# Side-chain swaps in a nanobody against ribosomal protein bL17

The target is the bacterial large ribosomal subunit protein bL17.

Target sequence: MRNRKLGRTADHRKALLRNMATSVIQYGQIETTEMKAKEVSAVVDSLVTLAKRGDLHARRQAAAYVRNIEVDENGTTALQKLFNEIGPEYADRTGGYTRVVKTRIRRGDAAPMAIVEFVK

Starting nanobody (VHH), numbered sequentially along the chain: QLQLVESGGGLVQAGGSLRLSCTASGSADIMGWFRQGPGKEREFVASIEWSSGSTYYADSVKGRFTISRDNAKNTLYLQMNSLKSEDTAVYYCAAGTRISRDFTEVHWGKGTRVTVSS

In silico complex, binder last:
């Protein structure tokens, strides 16, 4: 009988990537393992590309991924920040909207850590 | 919002020493120093896990720089010895506050400039 462990692991990783991408939009940067930071970087770059298009289709695609949370005291959502602030900020750049900066080795499991952040 | 205020930057001759300080407005799980040289990307310098005191250093500064903390004052230090011209950069204090077991929010100070003349 086949174990669906790999499918459930993929679902948990997808949910984690969505949470991390939303947090990068919210906070501008996060630290995580180097592998996760590289994955989140690719996801956030794709989301910024959608935000630069700015049309309804792009907004609906991003909305299916970005968590529906408020990111400031004015009730601005993460999706609104992505499309209204971040997208326009990168209008003149073609790709590479985030970068991964190596930091440290985490004690315990020796995981290499990194910060994923928006390129200024 | 966690506020980080750096001080101690300045002009120093190669071979000299300088001590940077960073005071945090609240608690953090990890704190560290990053630097950005002219025309370069920001790079990791050193970090310290706040509760355990475990330290980490970039290879380029190992043996020359010492990171330390004063828990009572919420203050992070970087003692920089045997300074070289390539250490010239804006030094940024950084603090990590854990959001979950999987990732940490990072806060930055505005930086303090260190210039090493030859």
């Amino acid at each position: 009988m086949r174990n669906r462990k790999l499918g459930r692991t993929a679902d948990h990783r997808k949910a984690l990537l969505r949470n991390m991408a939303t947090s990068v939009i919210q906070y501008g940067q996060i630290e995580t393992t180097e592998m996760k930071a590289k994955e989140v970087s690719a996801v956030v770059d794709s989301l910024v590309t959608l935000a630069k298009r700015g049309d309804l289709h792009a907004r609906r695609q991003a909305a299916a991924y970005v968590r529906n949370i408020e990111v400031d005291e004015n009730g601005t959502t993460a999706l609104q920040k992505l499309f209204n602030e971040i997208g326009p900020e990168y209008a003149d750049r073609t790709g590479g909207y985030t970068r991964v900066v190596k930091t440290r080795i985490r004690r315990g499991d020796a995981a290499p850590m990194a910060i994923v952040e928006f390129v200024k | 919002q966690l506020q980080l205020v750096e001080s101690g930057g300045g002009l120093v001759q190669a071979g000299g020493s300088l001590r940077l300080s960073c005071t945090a407005s609240g608690s953090a799980d990890i704190m560290g120093w990053f630097r950005q040289g002219p025309g370069k990307e920001r790079e990791f310098v050193a970090s310290i896990e706040w509760s355990s005191g475990s330290t980490y250093y970039a290879d380029s500064v190992k043996g020359r720089f010492t990171i330390s903390r004063d828990n009572a004052k919420n203050t992070l230090y970087l003692q920089m010895n045997s300074l070289k011209s390539e250490d010239t950069a804006v030094y940024y204090c950084a603090a990590g506050t854990r959001i979950s077991r999987d990732f940490t929010e990072v806060h930055w100070g505005k930086g303090t400039r260190v210039t090493v003349s030859s």

None of these binders has been made or assayed, so every structure and binding effect is a prediction.

## The CDR3 loop and the target's helices

The first variant swaps I to F at position 99, in the binder's CDR3 loop, where the isoleucine rests against target Y27. Modelled with the target, it appears to be a much weaker binder. It has no reliable placement, so the cause is uncertain, though a rigid ring may not fit where the smaller isoleucine does. The starting design remains the template, the best design so far and the basis for the next swap.

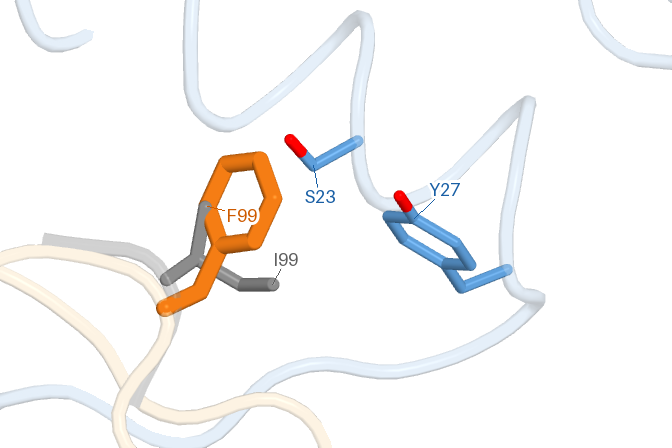
I to F at position 99 near target S23 and Y27, with the old side chain in gray, the new one in orange and target residues in blue. Throughout, dashed lines are the polar contacts of just the one model drawn; only those that persist from model to model count as bonds in the text.

Binder D102 touches target L16, hydrogen-bonds through its backbone to target T32 and forms a salt bridge with target K36. The next swap is D to Q at position 102. I'd call it a loss for predicted binding. No dependable complex emerges, but a longer, neutral side chain cannot keep the salt bridge, which may explain the loss.

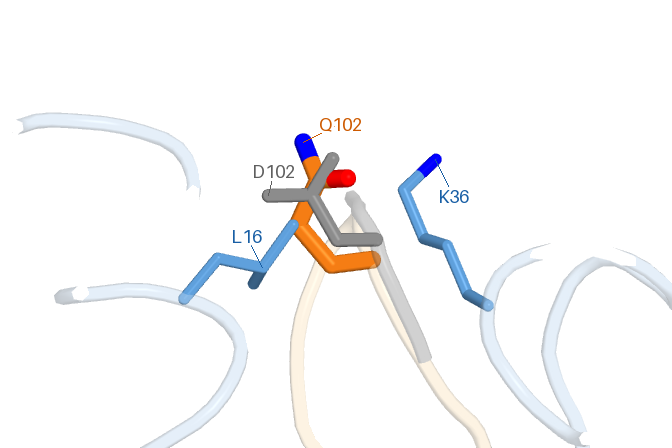
D to Q at position 102, with target L16 and K36.

D to N at position 102 keeps the shape of the aspartate that pairs with target K36 and removes its charge. Predicted engagement falls far below the template's, and the binding geometry becomes uncertain. Since the two side chains are almost the same size, the charge is probably what matters.

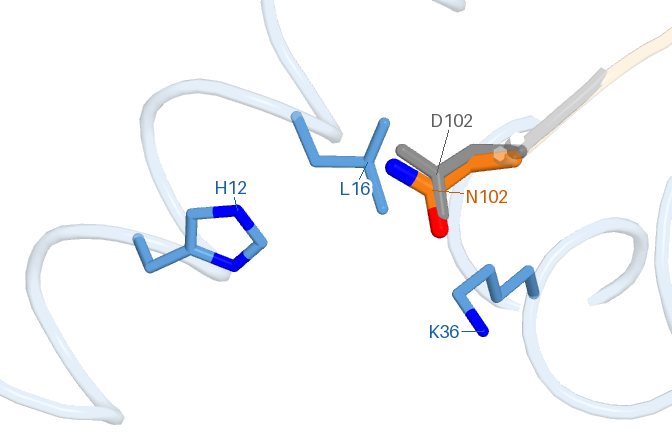
D to N at position 102, with target H12, L16 and K36.

D to T at position 102 puts a short, branched alcohol in place of the acid beside target L16 and K36. Against the template, its computed binding is judged far worse. The variant cannot be placed with confidence, and a hydroxyl is presumably a poor substitute for a carboxylate next to lysine.

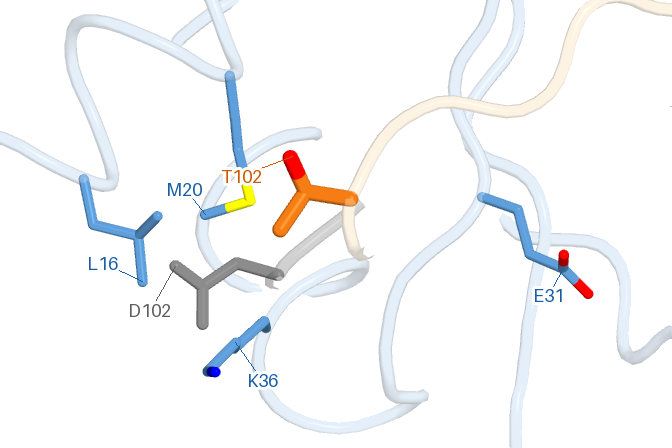
D to T at position 102, with target L16, M20, E31 and K36.

F to W at position 103 enlarges a ring that nestles among target L16, N19, M20, S23 and I30. In the model, this variant looks like a much weaker binder. Its contacts cannot be read reliably, but the indole may be too large for such an enclosed site.

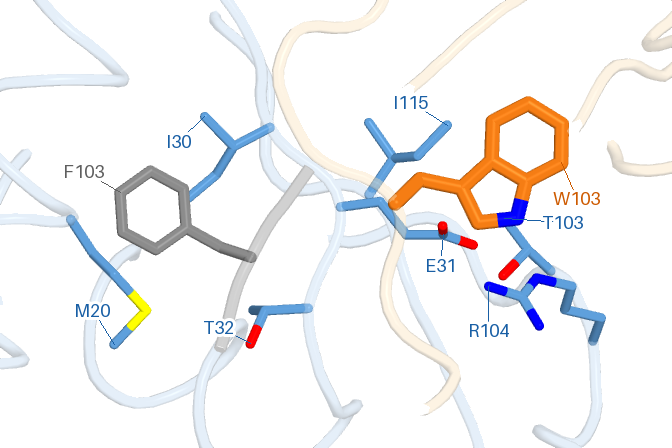
F to W at position 103, laid onto the template's pose, with target M20, I30, E31, T32, T103, R104 and I115.

D to G at position 102 removes the side chain that reaches target K36. I'd count this as a predicted loss, again without a trustworthy pose. The replacements Q, N, T and G differ in size and shape, yet all lack the negative charge, which suggests that the salt bridge helps anchor the loop.

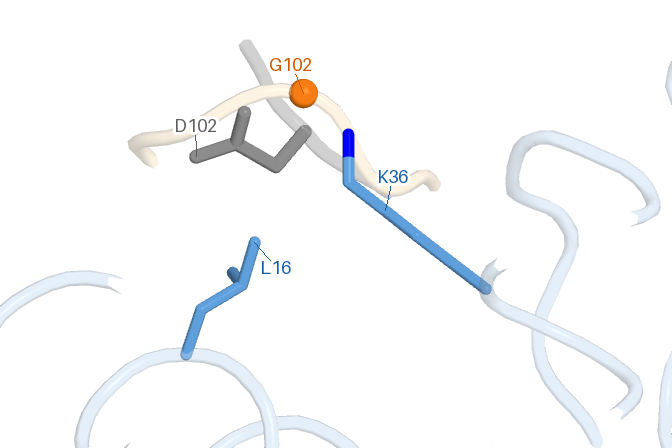
D to G at position 102, with target L16 and K36.

## Around target R104

Y to R at position 56 replaces a binder ring that lies against R104 and I105 on a target strand. Computed engagement is sharply reduced relative to the template. The model settles on no convincing arrangement, plausibly because the swap both removes an aromatic surface and brings positive charge to an arginine-rich stretch of the target.

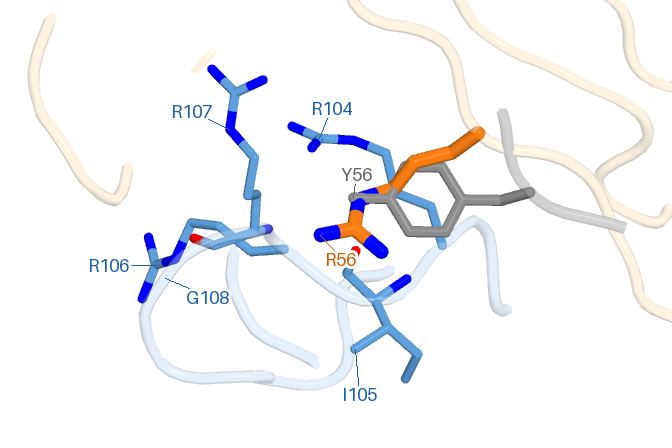
Y to R at position 56, with target R104, I105, R106, R107 and G108.

Binder I30 also leans on target R104, and the next variant swaps I to E at position 30. Its predicted binding is judged about equal to the template's, and the swap is not kept. The glutamate forms a salt bridge with target R104 but sits near the like charge of target E31, while binder Y56 loses contact with target I105. Gain and cost may cancel.

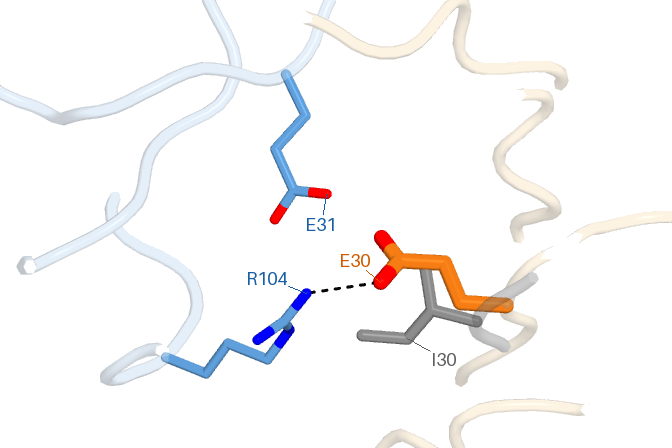
I to E at position 30, with target E31 and R104.

I to V at position 30 trims one carbon from the same side chain against target R104. The modelled variant appears to be a much stronger binder and becomes the template. Valine touches that arginine just as isoleucine does, so the contacts do not explain the gain. A slightly smaller hydrophobic group may simply fit more easily.

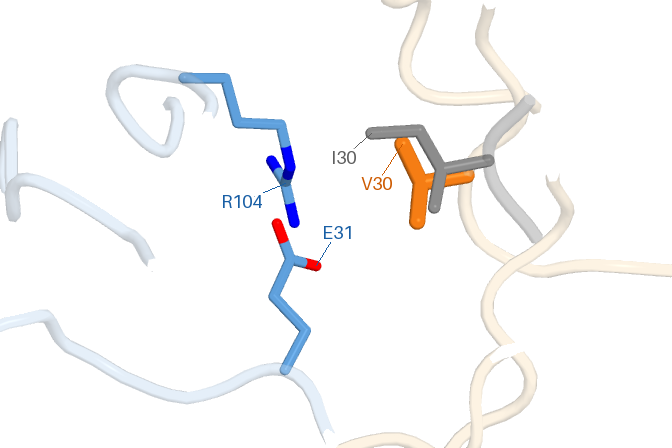
I to V at position 30, with target E31 and R104.

On the V30 template, S to L at position 47 enlarges a residue that only grazes target R104. I'd call it a heavy loss for predicted binding. Leucine does press against the arginine, but binder F44 loses its own contact there. The added bulk may disturb a better packing arrangement.

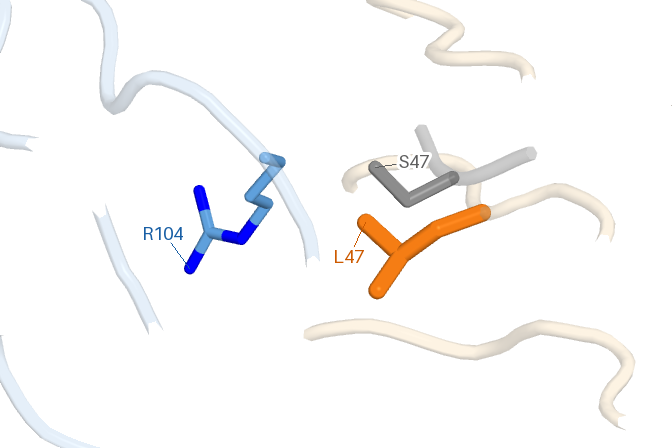
S to L at position 47, with target R104.

S to W at position 47 replaces the same serine, at the edge of target R104, with an indole. Predicted engagement is reduced relative to the template. The tryptophan hydrogen-bonds to target E31 and lies against target T103 and R104. Binder Y56 and W108 also gain hydrogen bonds, to the target's I105 backbone and Q29 respectively. However, binder F44 again parts from target R104, and binder R98 comes close to that like charge. Both large replacements add contacts while displacing an existing one, which suggests that this position is best left small.

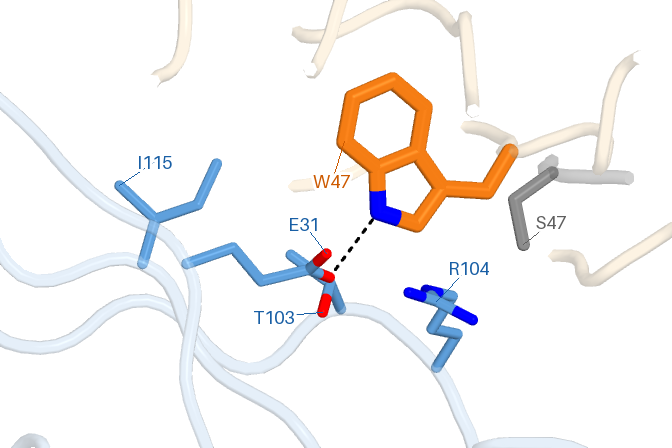
S to W at position 47, with target E31, T103, R104 and I115.

## The strand at target E31 and its surroundings

Binder T104 makes a backbone-to-backbone hydrogen bond with target E31. The next swap is T to E at position 104. Compared with the template, its computed binding is judged far worse. No reliable pose is available, but an acid here would probably repel the very glutamate its backbone pairs with.

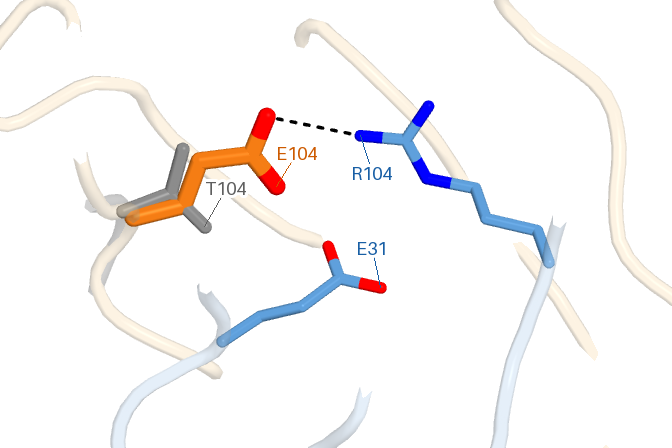
T to E at position 104, with target E31 and R104.

T to Y at position 104 puts an aromatic ring on the residue paired with target E31. Modelled in the complex, this variant seems a much stronger binder, and Y104 joins V30 in the template. The backbone bond persists, and the ring now lies against target E31 and M113. Elsewhere, binder E41 meets target R99, the backbone of binder R101 hydrogen-bonds to target R106, and binder D102 trades contact with target L16 for T33. The ring likely helps by covering more target surface without adding charge.

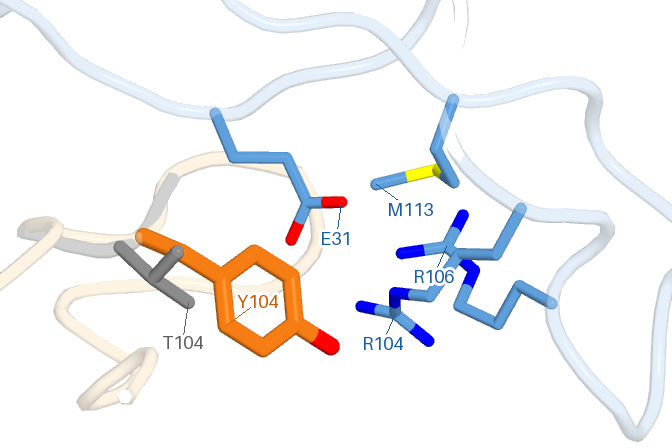
T to Y at position 104, with target E31, R104, R106 and M113.

Y to M at position 56 exchanges the ring on target R104 and I105 for a flexible hydrophobic chain. I'd put this down as a predicted loss. Methionine keeps only the I105 contact, and binder R42 ends up near the like charge of target R99. Together with the arginine variant, this suggests that a flat aromatic face is the better partner for target R104.

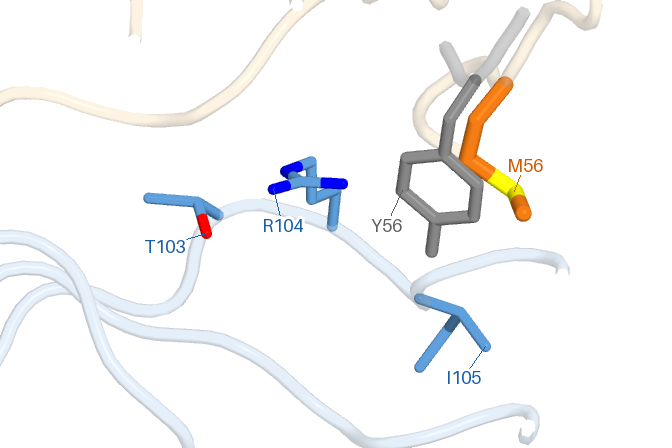
Y to M at position 56, with target T103, R104 and I105.

F to G at position 103 deletes the ring that sits among target L16, N19, M20, S23 and I30. Predicted engagement is comparable to that of the template, which keeps its phenylalanine. Glycine only brushes target M20, E31 and T32. Binder R101 loses its hydrogen bond to target R106, and binder R42 and R98 approach target R99 and R106 respectively. These contacts do not explain the tolerance. Given the tryptophan result on the starting design, excess bulk may cost more here than an empty space.

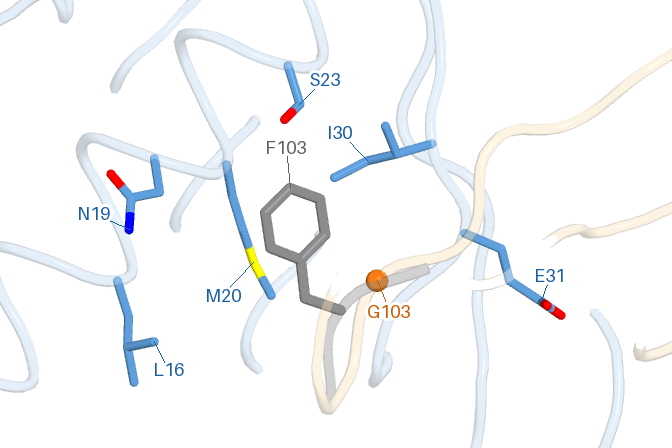
F to G at position 103, with target L16, N19, M20, S23, I30 and E31.

E to D at position 49 shortens an acid that forms a salt bridge with target R104, touches target R107 and hydrogen-bonds to that residue's backbone. Its computed binding is judged equivalent, and the template is unchanged. Aspartate makes no consistent contact with the target, so the glutamate's interactions may bring little net benefit, perhaps because water competes for these charged groups.

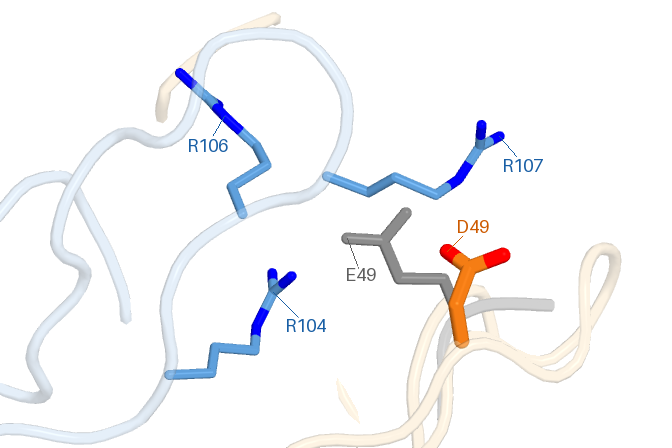
E to D at position 49, with target R104, R106 and R107.

Binder V106 hydrogen-bonds through its backbone to target Q29 and fits against target Q29, I30, E31 and I115. With V to Y at position 106, the modelled nanobody appears to be a weaker binder. Tyrosine keeps the backbone bond and adds a hydrogen bond to target E31, but gives up the packing against target Q29 and I30. The close fit of a compact, branched residue seems worth more than the extra polar contact.

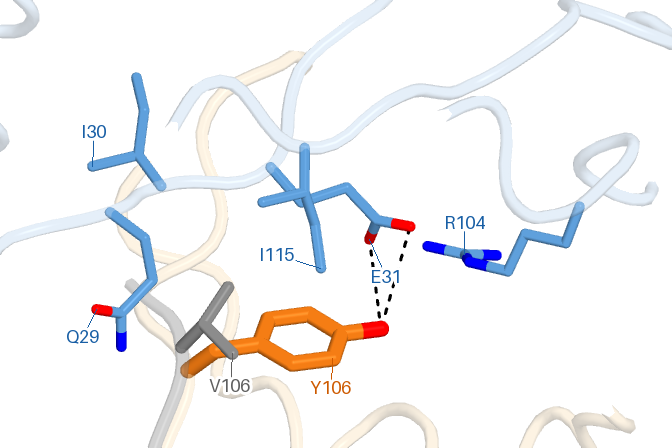
V to Y at position 106, with target Q29, I30, E31, R104 and I115.

Y to D at position 104 replaces the ring on target E31 and M113 with a short acid. I'd call it a large loss for predicted binding. The backbone bond survives, but the ring's packing is gone and the new carboxylate sits near target E31. Binder I99, D102 and F103 pick up contacts, while binder E41 loses its packing on target R99 and binder E49 lets go of target R107. As with glutamate at this position, charge repulsion is a likely contributor.

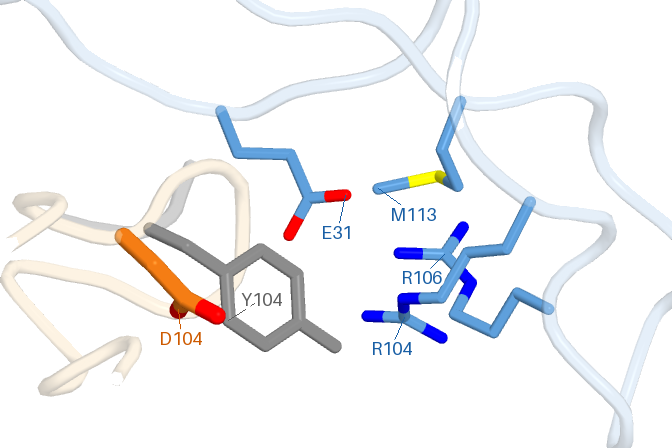
Y to D at position 104, with target E31, R104, R106 and M113.

## Beside target Y27

E to R at position 105 reverses the charge of a residue that only skims target S23 and Y27. Predicted engagement improves relative to the template, and the swap is kept. The arginine rests against target Y27, plausibly because its long chain and flat, cationic tip suit an aromatic ring. The loop also adjusts: binder F103 meets target T32, and binder R101 loses its bond to target R106. Binder D102 regains target L16 and gives up packing against target T33 and K36, though its salt bridge remains.

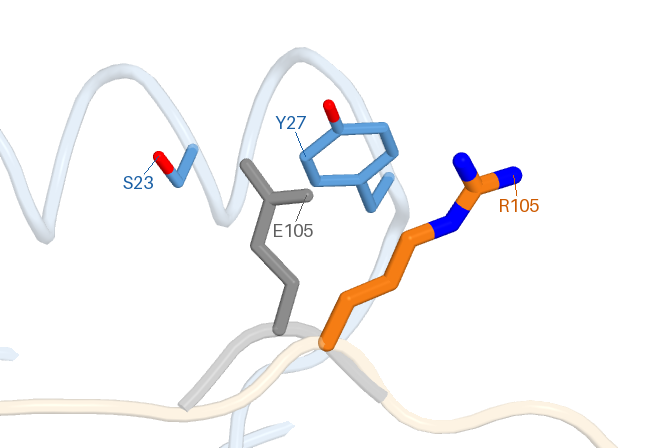
E to R at position 105, with target S23 and Y27.

## The interface as a whole

The best design overall carries I to V at position 30, T to Y at position 104 and E to R at position 105. It is predicted to bind far better than the starting nanobody, and its interface is modelled with confidence.

Final sequence: QLQLVESGGGLVQAGGSLRLSCTASGSADVMGWFRQGPGKEREFVASIEWSSGSTYYADSVKGRFTISRDNAKNTLYLQMNSLKSEDTAVYYCAAGTRISRDFYRVHWGKGTRVTVSS

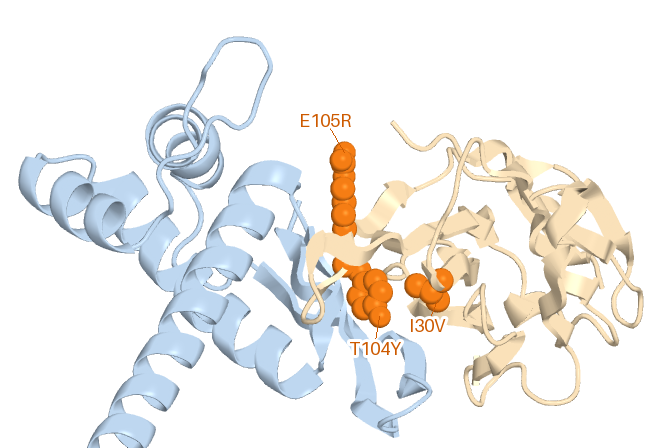
The whole final complex, with the target in pale blue, the binder in pale orange and the side chains that differ from the start as orange spheres.

The predictions favor a binder whose CDR3 backbone hydrogen-bonds to target Q29, E31 and T32. Along that loop, they favor aspartate at 102 facing target K36, tyrosine at 104 over target E31 and M113, arginine at 105 against target Y27, and a compact valine at 106. Around target R104, they prefer valine at binder position 30, an aromatic ring at 56, and a small serine at 47 that leaves the packing of binder F44 intact.

Binder positions 49 and 103 appear less essential than their contacts suggest, since each tolerates a smaller residue. The predictions argue against neutral replacements at 102, acids at 104, loss of the ring at 56, and added bulk at 47, 99, 103 or 106, even where the larger side chain brings a new hydrogen bond.